# Side-chain substitutions in a minibinder against a GNAT family acetyltransferase

A tryptophan, set in a loop between a proline and a cysteine, is the landmark of this site on a GNAT family acetyltransferase from Lachnospiraceae. The site also takes in neighbouring strands and a loop near the start of the target chain.

The target sequence, which may be one domain of the protein: MIATPGLSINFLKKENYTGSHAGSRYYLSSADDKIKVCIYPEPWCFEATPDDDKIWNEFPLSPEGLEDAIEWIDSSVSKTKKA

The starting design, a helical minibinder of 86 residues: MSILERFKRIARKTLIRLQKLFKKAKSKKIKNLILQAIEQAKEWEYDFQIIVSMTSSKKLIRLNFREGTRNMRRNVRLLKKQVKNQ

The predicted pose of the binder on its target:
């Protein structure tokens, strides 16, 4: 399971959250009362990654929505790197 | 100092700080958070080395430098708080 030190809805209201696991990267932000989540590949940073390589999802901006976002990231990035 | 050497120096400082936090951490949960932050810092350093070898675009290099260093510094800041409050 991915580690998300200090990640909370209060954090996301103030700044974006980025991390990596198993060769994939994830980016979380908040907008329109939602958590916007992106999975994208290494080695480029989020801004430099082509839009076609970005996989988006969204969840309610709430503690429960954040748990769901983390679970979605974890299931998406725990796959074998070589695959 | 080259941009790659600057990035490597920041990554090395990050690893030293995370290793110090690991020694202070008491719970398995916090230790696991620190281990993953260590792996993220190593991944950022490796990736930045690849990026510098793949492009001469100053804009792309700066974007990746900024995001990588921001991630590493944020992890140290947040984990330092968790270790302090354990």
């Amino acid at each position: 399971m991915i580690a998300t030190p200090g990640l909370s809805i209060n954090f996301l209201k103030k700044e974006n959250y980025t991390g990596s696991h198993a060769g994939s990267r994830y980016y979380l932000s908040s907008a329109d009362d939602k958590i916007k989540v992106c999975i994208y590949p290494e080695p480029w940073c989020f801004e430099a990654t082509p839009d076609d390589d970005k996989i988006w999802n969204e969840f309610p901006l709430s503690p429960e929505g954040l748990e769901d976002a983390i679970e979605w990231i974890d299931s998406s990035v725990s796959k074998t790197k070589k695959a | 100092m080259s941009i790659l050497e600057r990035f490597k120096r920041i990554a090395r400082k990050t690893l030293i700080r995370l290793q110090k936090l690991f020694k202070k951490a008491k719970s398995k949960k916090i230790k696991n958070l620190i281990l993953q932050a260590i792996e993220q810092a190593k991944e950022w350093e490796y990736d930045f080395q690849i990026i510098v070898s793949m492009t001469s675009s100053k804009k792309l290099i700066r974007l990746n430098f900024r995001e990588g260093t921001r991630n590493m510094r944020r992890n140290v800041r947040l984990l330092k708080k968790q270790v302090k409050n354990q």

All structures and effects on binding described here are computed predictions, not measurements.

The binder meets the target mainly through its second and third helices. Each design below makes one substitution in the reference, meaning the best design so far, and is compared with it.

## p.Gln82His

Histidine in place of binder Gln82, late in helix 3, leaves the prediction about level. The glutamine only grazes target Pro5 and Gly6, while the histidine ring rests against Pro5. This closer contact brings no clear benefit, so the starting design remains the reference.

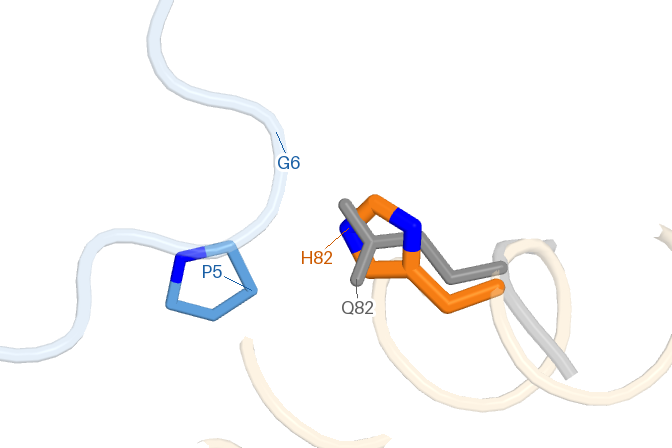
The p.Gln82His substitution beside target Pro5 and Gly6, with the old side chain in gray, the new one in orange and target residues in blue. Here and below, any dashes link polar atoms that lie close in one sampled model; the discussion ignores those that don't recur across predictions.

## p.Leu79Ala

Trimming binder Leu79 in helix 3 to alanine gives neither a predicted gain nor a loss. The leucine lies against target Pro5, whereas alanine has no stable partner. Other contacts shift as well: binder Glu67 gains a salt bridge to target Arg25, and binder Glu43 loses its hydrogen bond to target Ser20. Either the leucine contributes little or the rearrangements make up for it. The reference keeps Leu79.

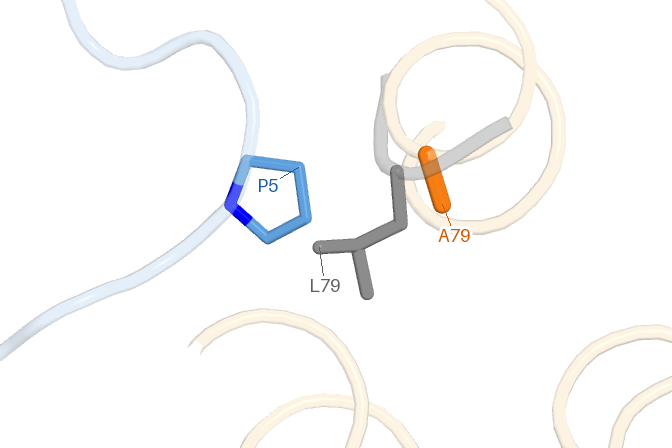
The p.Leu79Ala substitution beside target Pro5.

## p.Arg77His

With histidine replacing binder Arg77 in helix 3, the design ties with the reference. The arginine forms a salt bridge with target Glu15, and the shorter, mostly neutral histidine makes no lasting contact. Salt bridges exposed to water often contribute little, which may be the case here. The substitution is not kept.

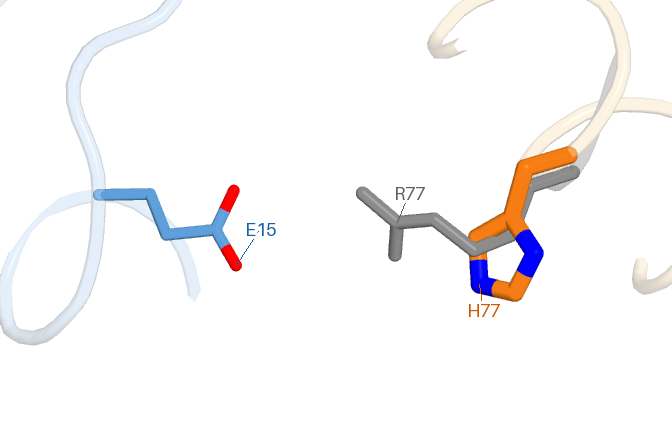
The p.Arg77His substitution beside target Glu15.

## p.Ile50Val

Changing binder Ile50 in helix 2 to valine makes no appreciable difference to the prediction. Both side chains only brush target Pro43, so the methyl group that distinguishes them seems to have little to do at the interface. Ile50 stays.

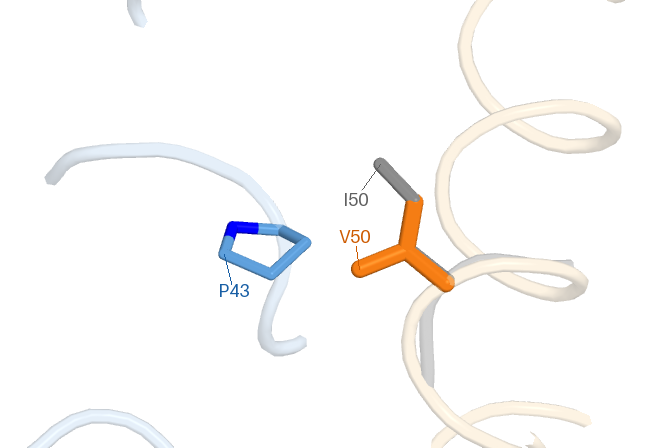
The p.Ile50Val substitution beside target Pro43.

## p.Tyr46Glu

The prediction holds steady when binder Tyr46 in helix 2 becomes glutamate. Neither residue engages the target consistently, which probably explains why an aromatic ring can be traded for a negative charge. Nearby, binder Ile50 settles against target Pro43 without evident benefit. The reference is unchanged.

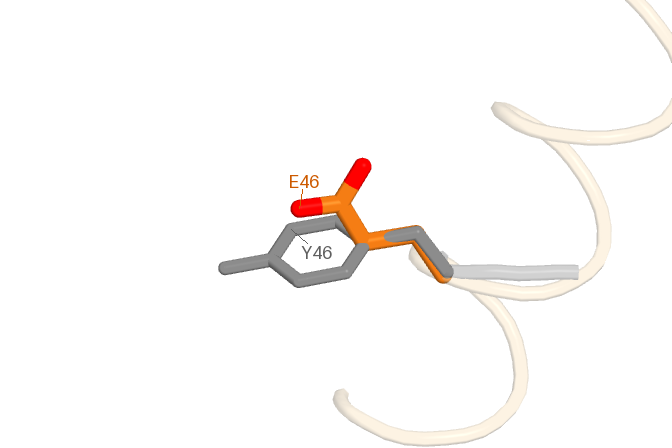
The p.Tyr46Glu substitution, with no target residue near enough to draw.

## p.Leu78Asp

Replacing binder Leu78 in helix 3 with aspartate brings a predicted gain. The leucine touches target Pro5, Gly6 and Phe11. Aspartate stays against Pro5 and Gly6 but gives up Phe11, while binder Glu67 picks up a contact with target Thr18.

These contacts do not readily explain the gain, since losing hydrophobic contact usually has a cost. One possibility is that a short polar side chain better suits the exposed backbone around a loop glycine. Asp78 is carried forward in the new reference.

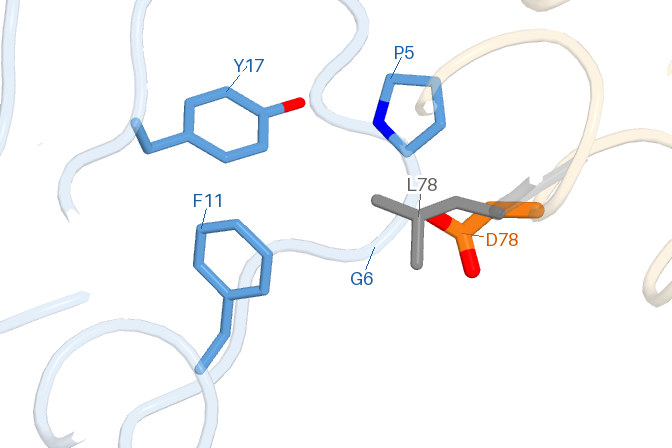
The p.Leu78Asp substitution among target Pro5, Gly6, Phe11 and Tyr17.

## p.Asn71Asp

The design with aspartate in place of binder Asn71, in helix 3, comes out ahead in the prediction. In the reference, the asparagine hydrogen-bonds to the backbone of target Thr18. Aspartate bonds to the threonine side chain instead and sits snugly against the residue. A carboxylate is a good acceptor for a hydroxyl group, so this pairing may account for the gain.

Contacts along helix 2 change too. Binder Leu33 gains target Thr4 and Pro5, and binder Gln36 trades hydrogen bonds to the backbone of target Met1 and Ala3 for the backbone of Ser20. The reference now carries both Asp71 and Asp78.

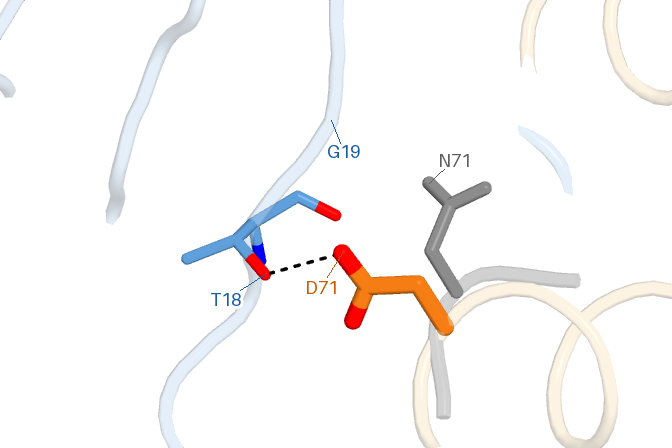
The p.Asn71Asp substitution beside target Thr18 and Gly19.

## p.Asp47Met

Methionine in place of binder Asp47, in helix 2, causes a large predicted loss. The aspartate forms a salt bridge with target Arg25 and lies against target Glu42 and Pro43. Methionine touches the same residues and removes a negative charge close to Glu42, but it cannot form the salt bridge. The charge pairing with Arg25 thus appears to be worth much more than any relief from repulsion. Asp47 is retained.

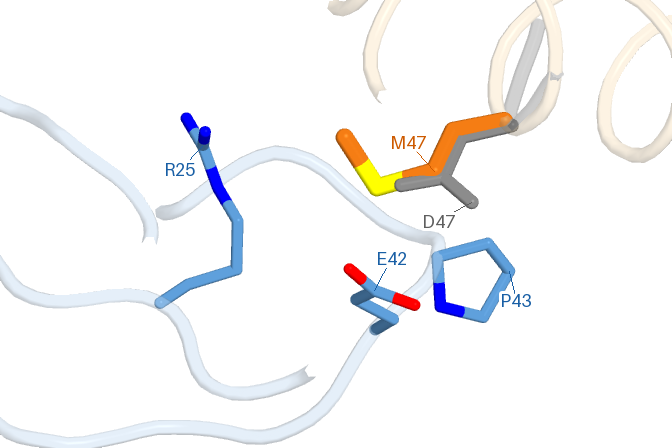
The p.Asp47Met substitution among target Arg25, Glu42 and Pro43.

## p.Tyr46Arg

Substituting arginine for binder Tyr46 leaves the design on a par with the reference. Like the tyrosine, arginine finds no stable partner on the target, and binder Gln36 loses a hydrogen bond to target His21 at no apparent cost. With both a negative and a positive replacement tolerated, position 46 seems to matter little to the interface. The tyrosine stays.

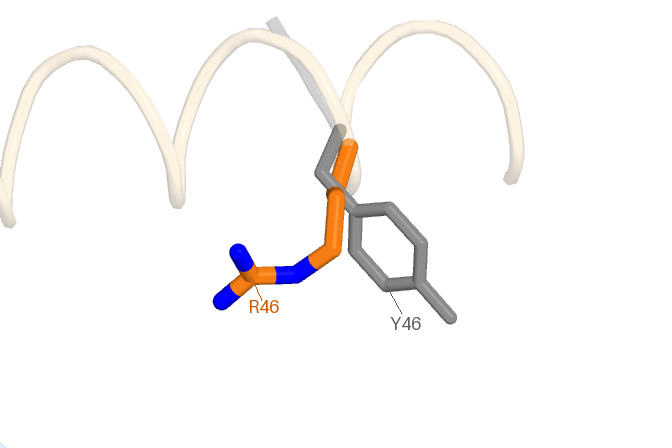
The p.Tyr46Arg substitution, with no target residue close enough to show.

## p.Met54Lys

Lysine for binder Met54, at the end of helix 2, is neutral in the prediction. Methionine leans on target Trp44, the landmark tryptophan, while lysine only skims that residue and target Ala83. This part of the contact with the ring appears dispensable, perhaps because binder Ile51 and Thr55 also cover it.

Binder Gln36 returns to the start of the target chain, and binder Leu33 lets go of target Thr4 and Pro5, suggesting that their exact arrangement matters little. Met54 is kept.

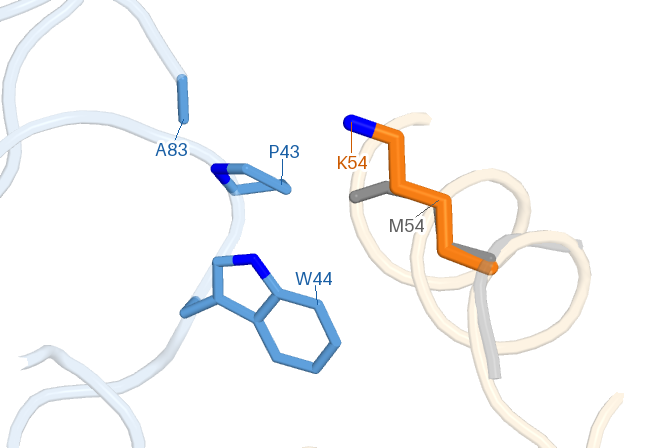
The p.Met54Lys substitution near target Pro43, Trp44 and Ala83.

## p.Trp44Tyr

The binder has its own Trp44, in helix 2, and changing it to tyrosine produces no clear predicted change. The tryptophan touches target Arg25 and Cys45, and the smaller ring keeps only Arg25. Binder Leu33 and Gln36 shift much as in the previous design, and binder Asp78 gains contact with target Pro5. Either aromatic residue seems adequate, and the reference keeps its tryptophan.

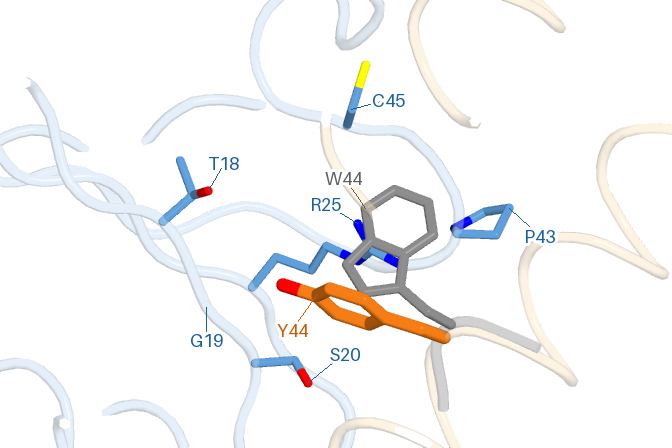
The binder's p.Trp44Tyr substitution among target Thr18, Gly19, Ser20, Arg25, Pro43 and Cys45.

## p.Arg12Lys

Exchanging binder Arg12 for lysine leaves the prediction essentially where it is. The position lies in helix 1, and neither side chain makes a sustained contact with the target. A substitution that preserves charge away from the interface would be expected to do little. It is not carried forward.

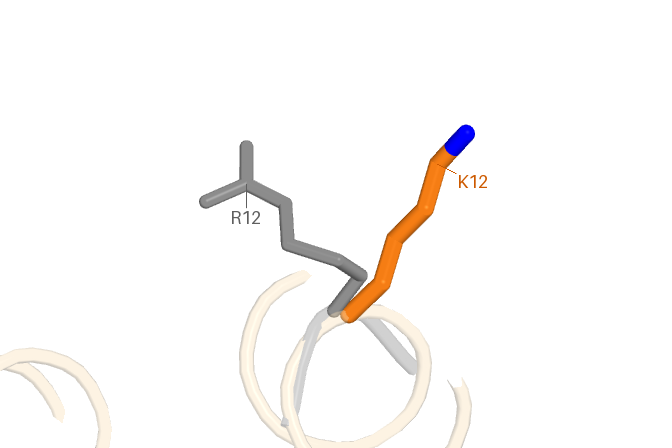
The p.Arg12Lys substitution, with no target residue within drawing range.

## p.Asn64Ile

When binder Asn64 in helix 3 becomes isoleucine, the design comes out far behind in the prediction. The asparagine sits against target Cys45 and hydrogen-bonds to its backbone. Isoleucine holds no stable contact, and the whole binder adopts a different pose.

A branched hydrocarbon side chain cannot replace the amide's hydrogen bond, which may help fix the binder's position. With the pose changed, however, the loss cannot be assigned to that bond alone. Asn64 stays.

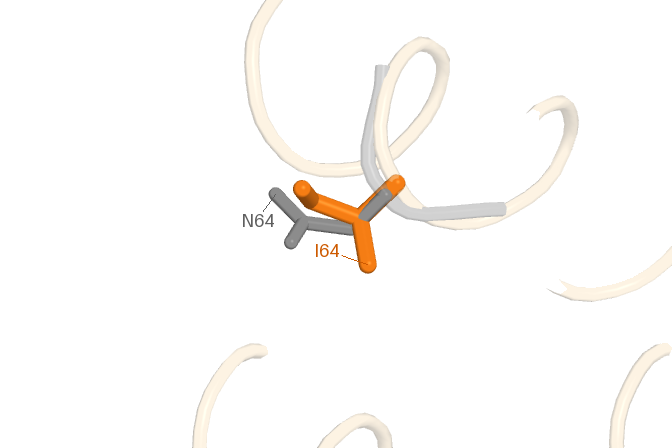
The p.Asn64Ile substitution, with the old binder overlaid on the new pose and no target residue near enough to draw.

## p.Glu43Tyr

A large predicted loss follows the change of binder Glu43, in helix 2, to tyrosine. The glutamate hydrogen-bonds to target Ser20, despite lying near the like charge of target Glu42. Tyrosine drops that bond and rests on target Gly23, while binder Gln40 gains nonbonded contact with Ser20. The lost bond, the bulk of the ring or both may be responsible. As at position 47, removing an acid near Glu42 does not pay, and Glu43 is retained.

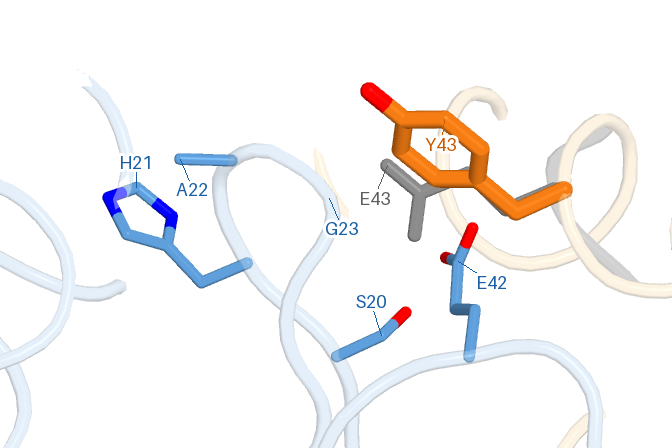
The p.Glu43Tyr substitution near target Ser20, His21, Ala22, Gly23 and Glu42.

## p.Arg70Asn

Asparagine in place of binder Arg70, in helix 3, puts the design behind in the prediction. The arginine hydrogen-bonds to target Thr18. Asparagine can also donate hydrogen bonds, but here it makes no lasting contact, probably because it is too short. Binder Leu33 and Gln36 rearrange as well, though similar shifts occur in neutral designs, so the missing bond is the likelier cause. The reference keeps Arg70.

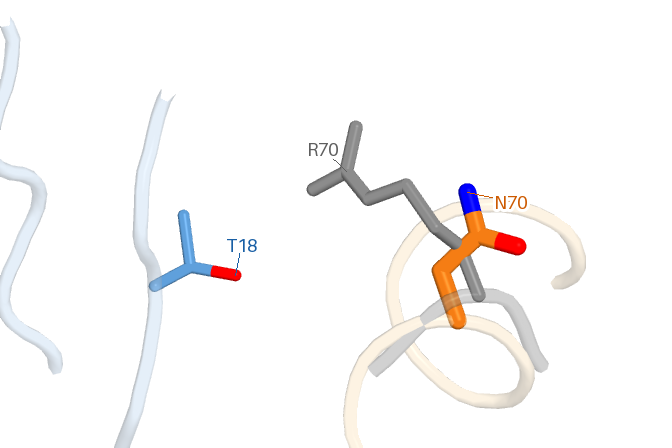
The p.Arg70Asn substitution beside target Thr18.

## p.Arg74Gln

Changing binder Arg74 in helix 3 to glutamine results in a large predicted loss. The arginine lies against target Phe11 and Tyr17, and it hydrogen-bonds to Tyr17 and to the backbone of Thr18. Glutamine preserves only the Phe11 contact.

Arginine's long chain and flat guanidinium group seem well suited to a spot that offers both aromatic rings and hydrogen-bond acceptors. New salt bridges, from binder Arg66 to target Glu47 and from binder Arg70 to target Glu15, do not make up the difference. Arg74 stays.

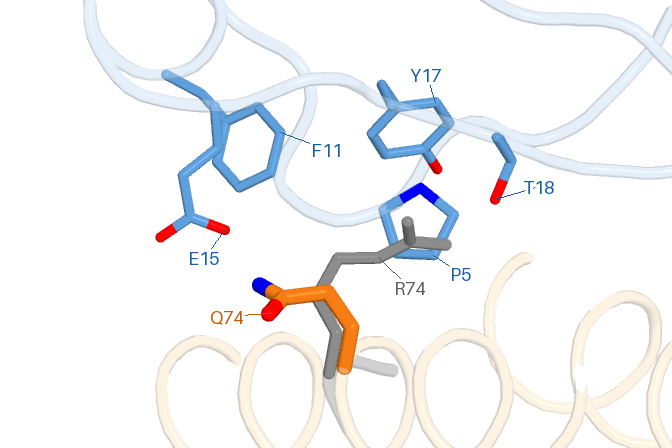
The p.Arg74Gln substitution among target Pro5, Phe11, Glu15, Tyr17 and Thr18.

## The design with p.Asn71Asp and p.Leu78Asp

The best design overall carries p.Leu78Asp and p.Asn71Asp. It comes out far ahead of the starting design in the prediction, and its interface is modelled with confidence. In this complex, binder Asp71 hydrogen-bonds to target Thr18, and binder Asp78 to the backbone of target Gly6.

Its sequence: MSILERFKRIARKTLIRLQKLFKKAKSKKIKNLILQAIEQAKEWEYDFQIIVSMTSSKKLIRLNFREGTRDMRRNVRDLKKQVKNQ

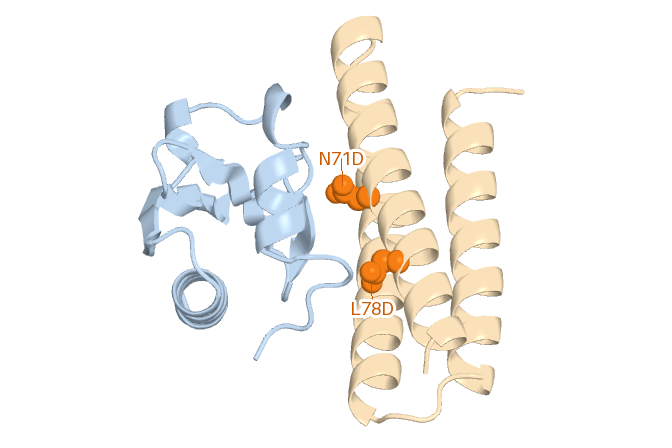
The whole final complex, with the target in pale blue, the binder in pale orange and the substituted Asp71 and Asp78 side chains as orange spheres.

## What this target wants from a binder

The predictions favor well-placed polar side chains. On binder helix 3, they favor aspartate at 71 and a long hydrogen-bond donor such as arginine at 70, both engaging target Thr18. They also favor arginine at 74 against target Phe11 and Tyr17, asparagine at 64 for the backbone of target Cys45, and aspartate over leucine at 78, beside target Gly6. On helix 2, they favor glutamate at 43 for target Ser20 and aspartate at 47 for target Arg25, even with target Glu42 close by.

The changes to avoid are hydrophobic or aromatic replacements like those tried at binder positions 43, 47 and 64, and shorter amides at 70 and 74. Binder positions 12, 44, 46, 50, 54, 77, 79 and 82 tolerate the substitutions tried, without a predicted gain. Binder Ile51 and Thr55 cover the target's landmark tryptophan in the model, but their importance remains untested.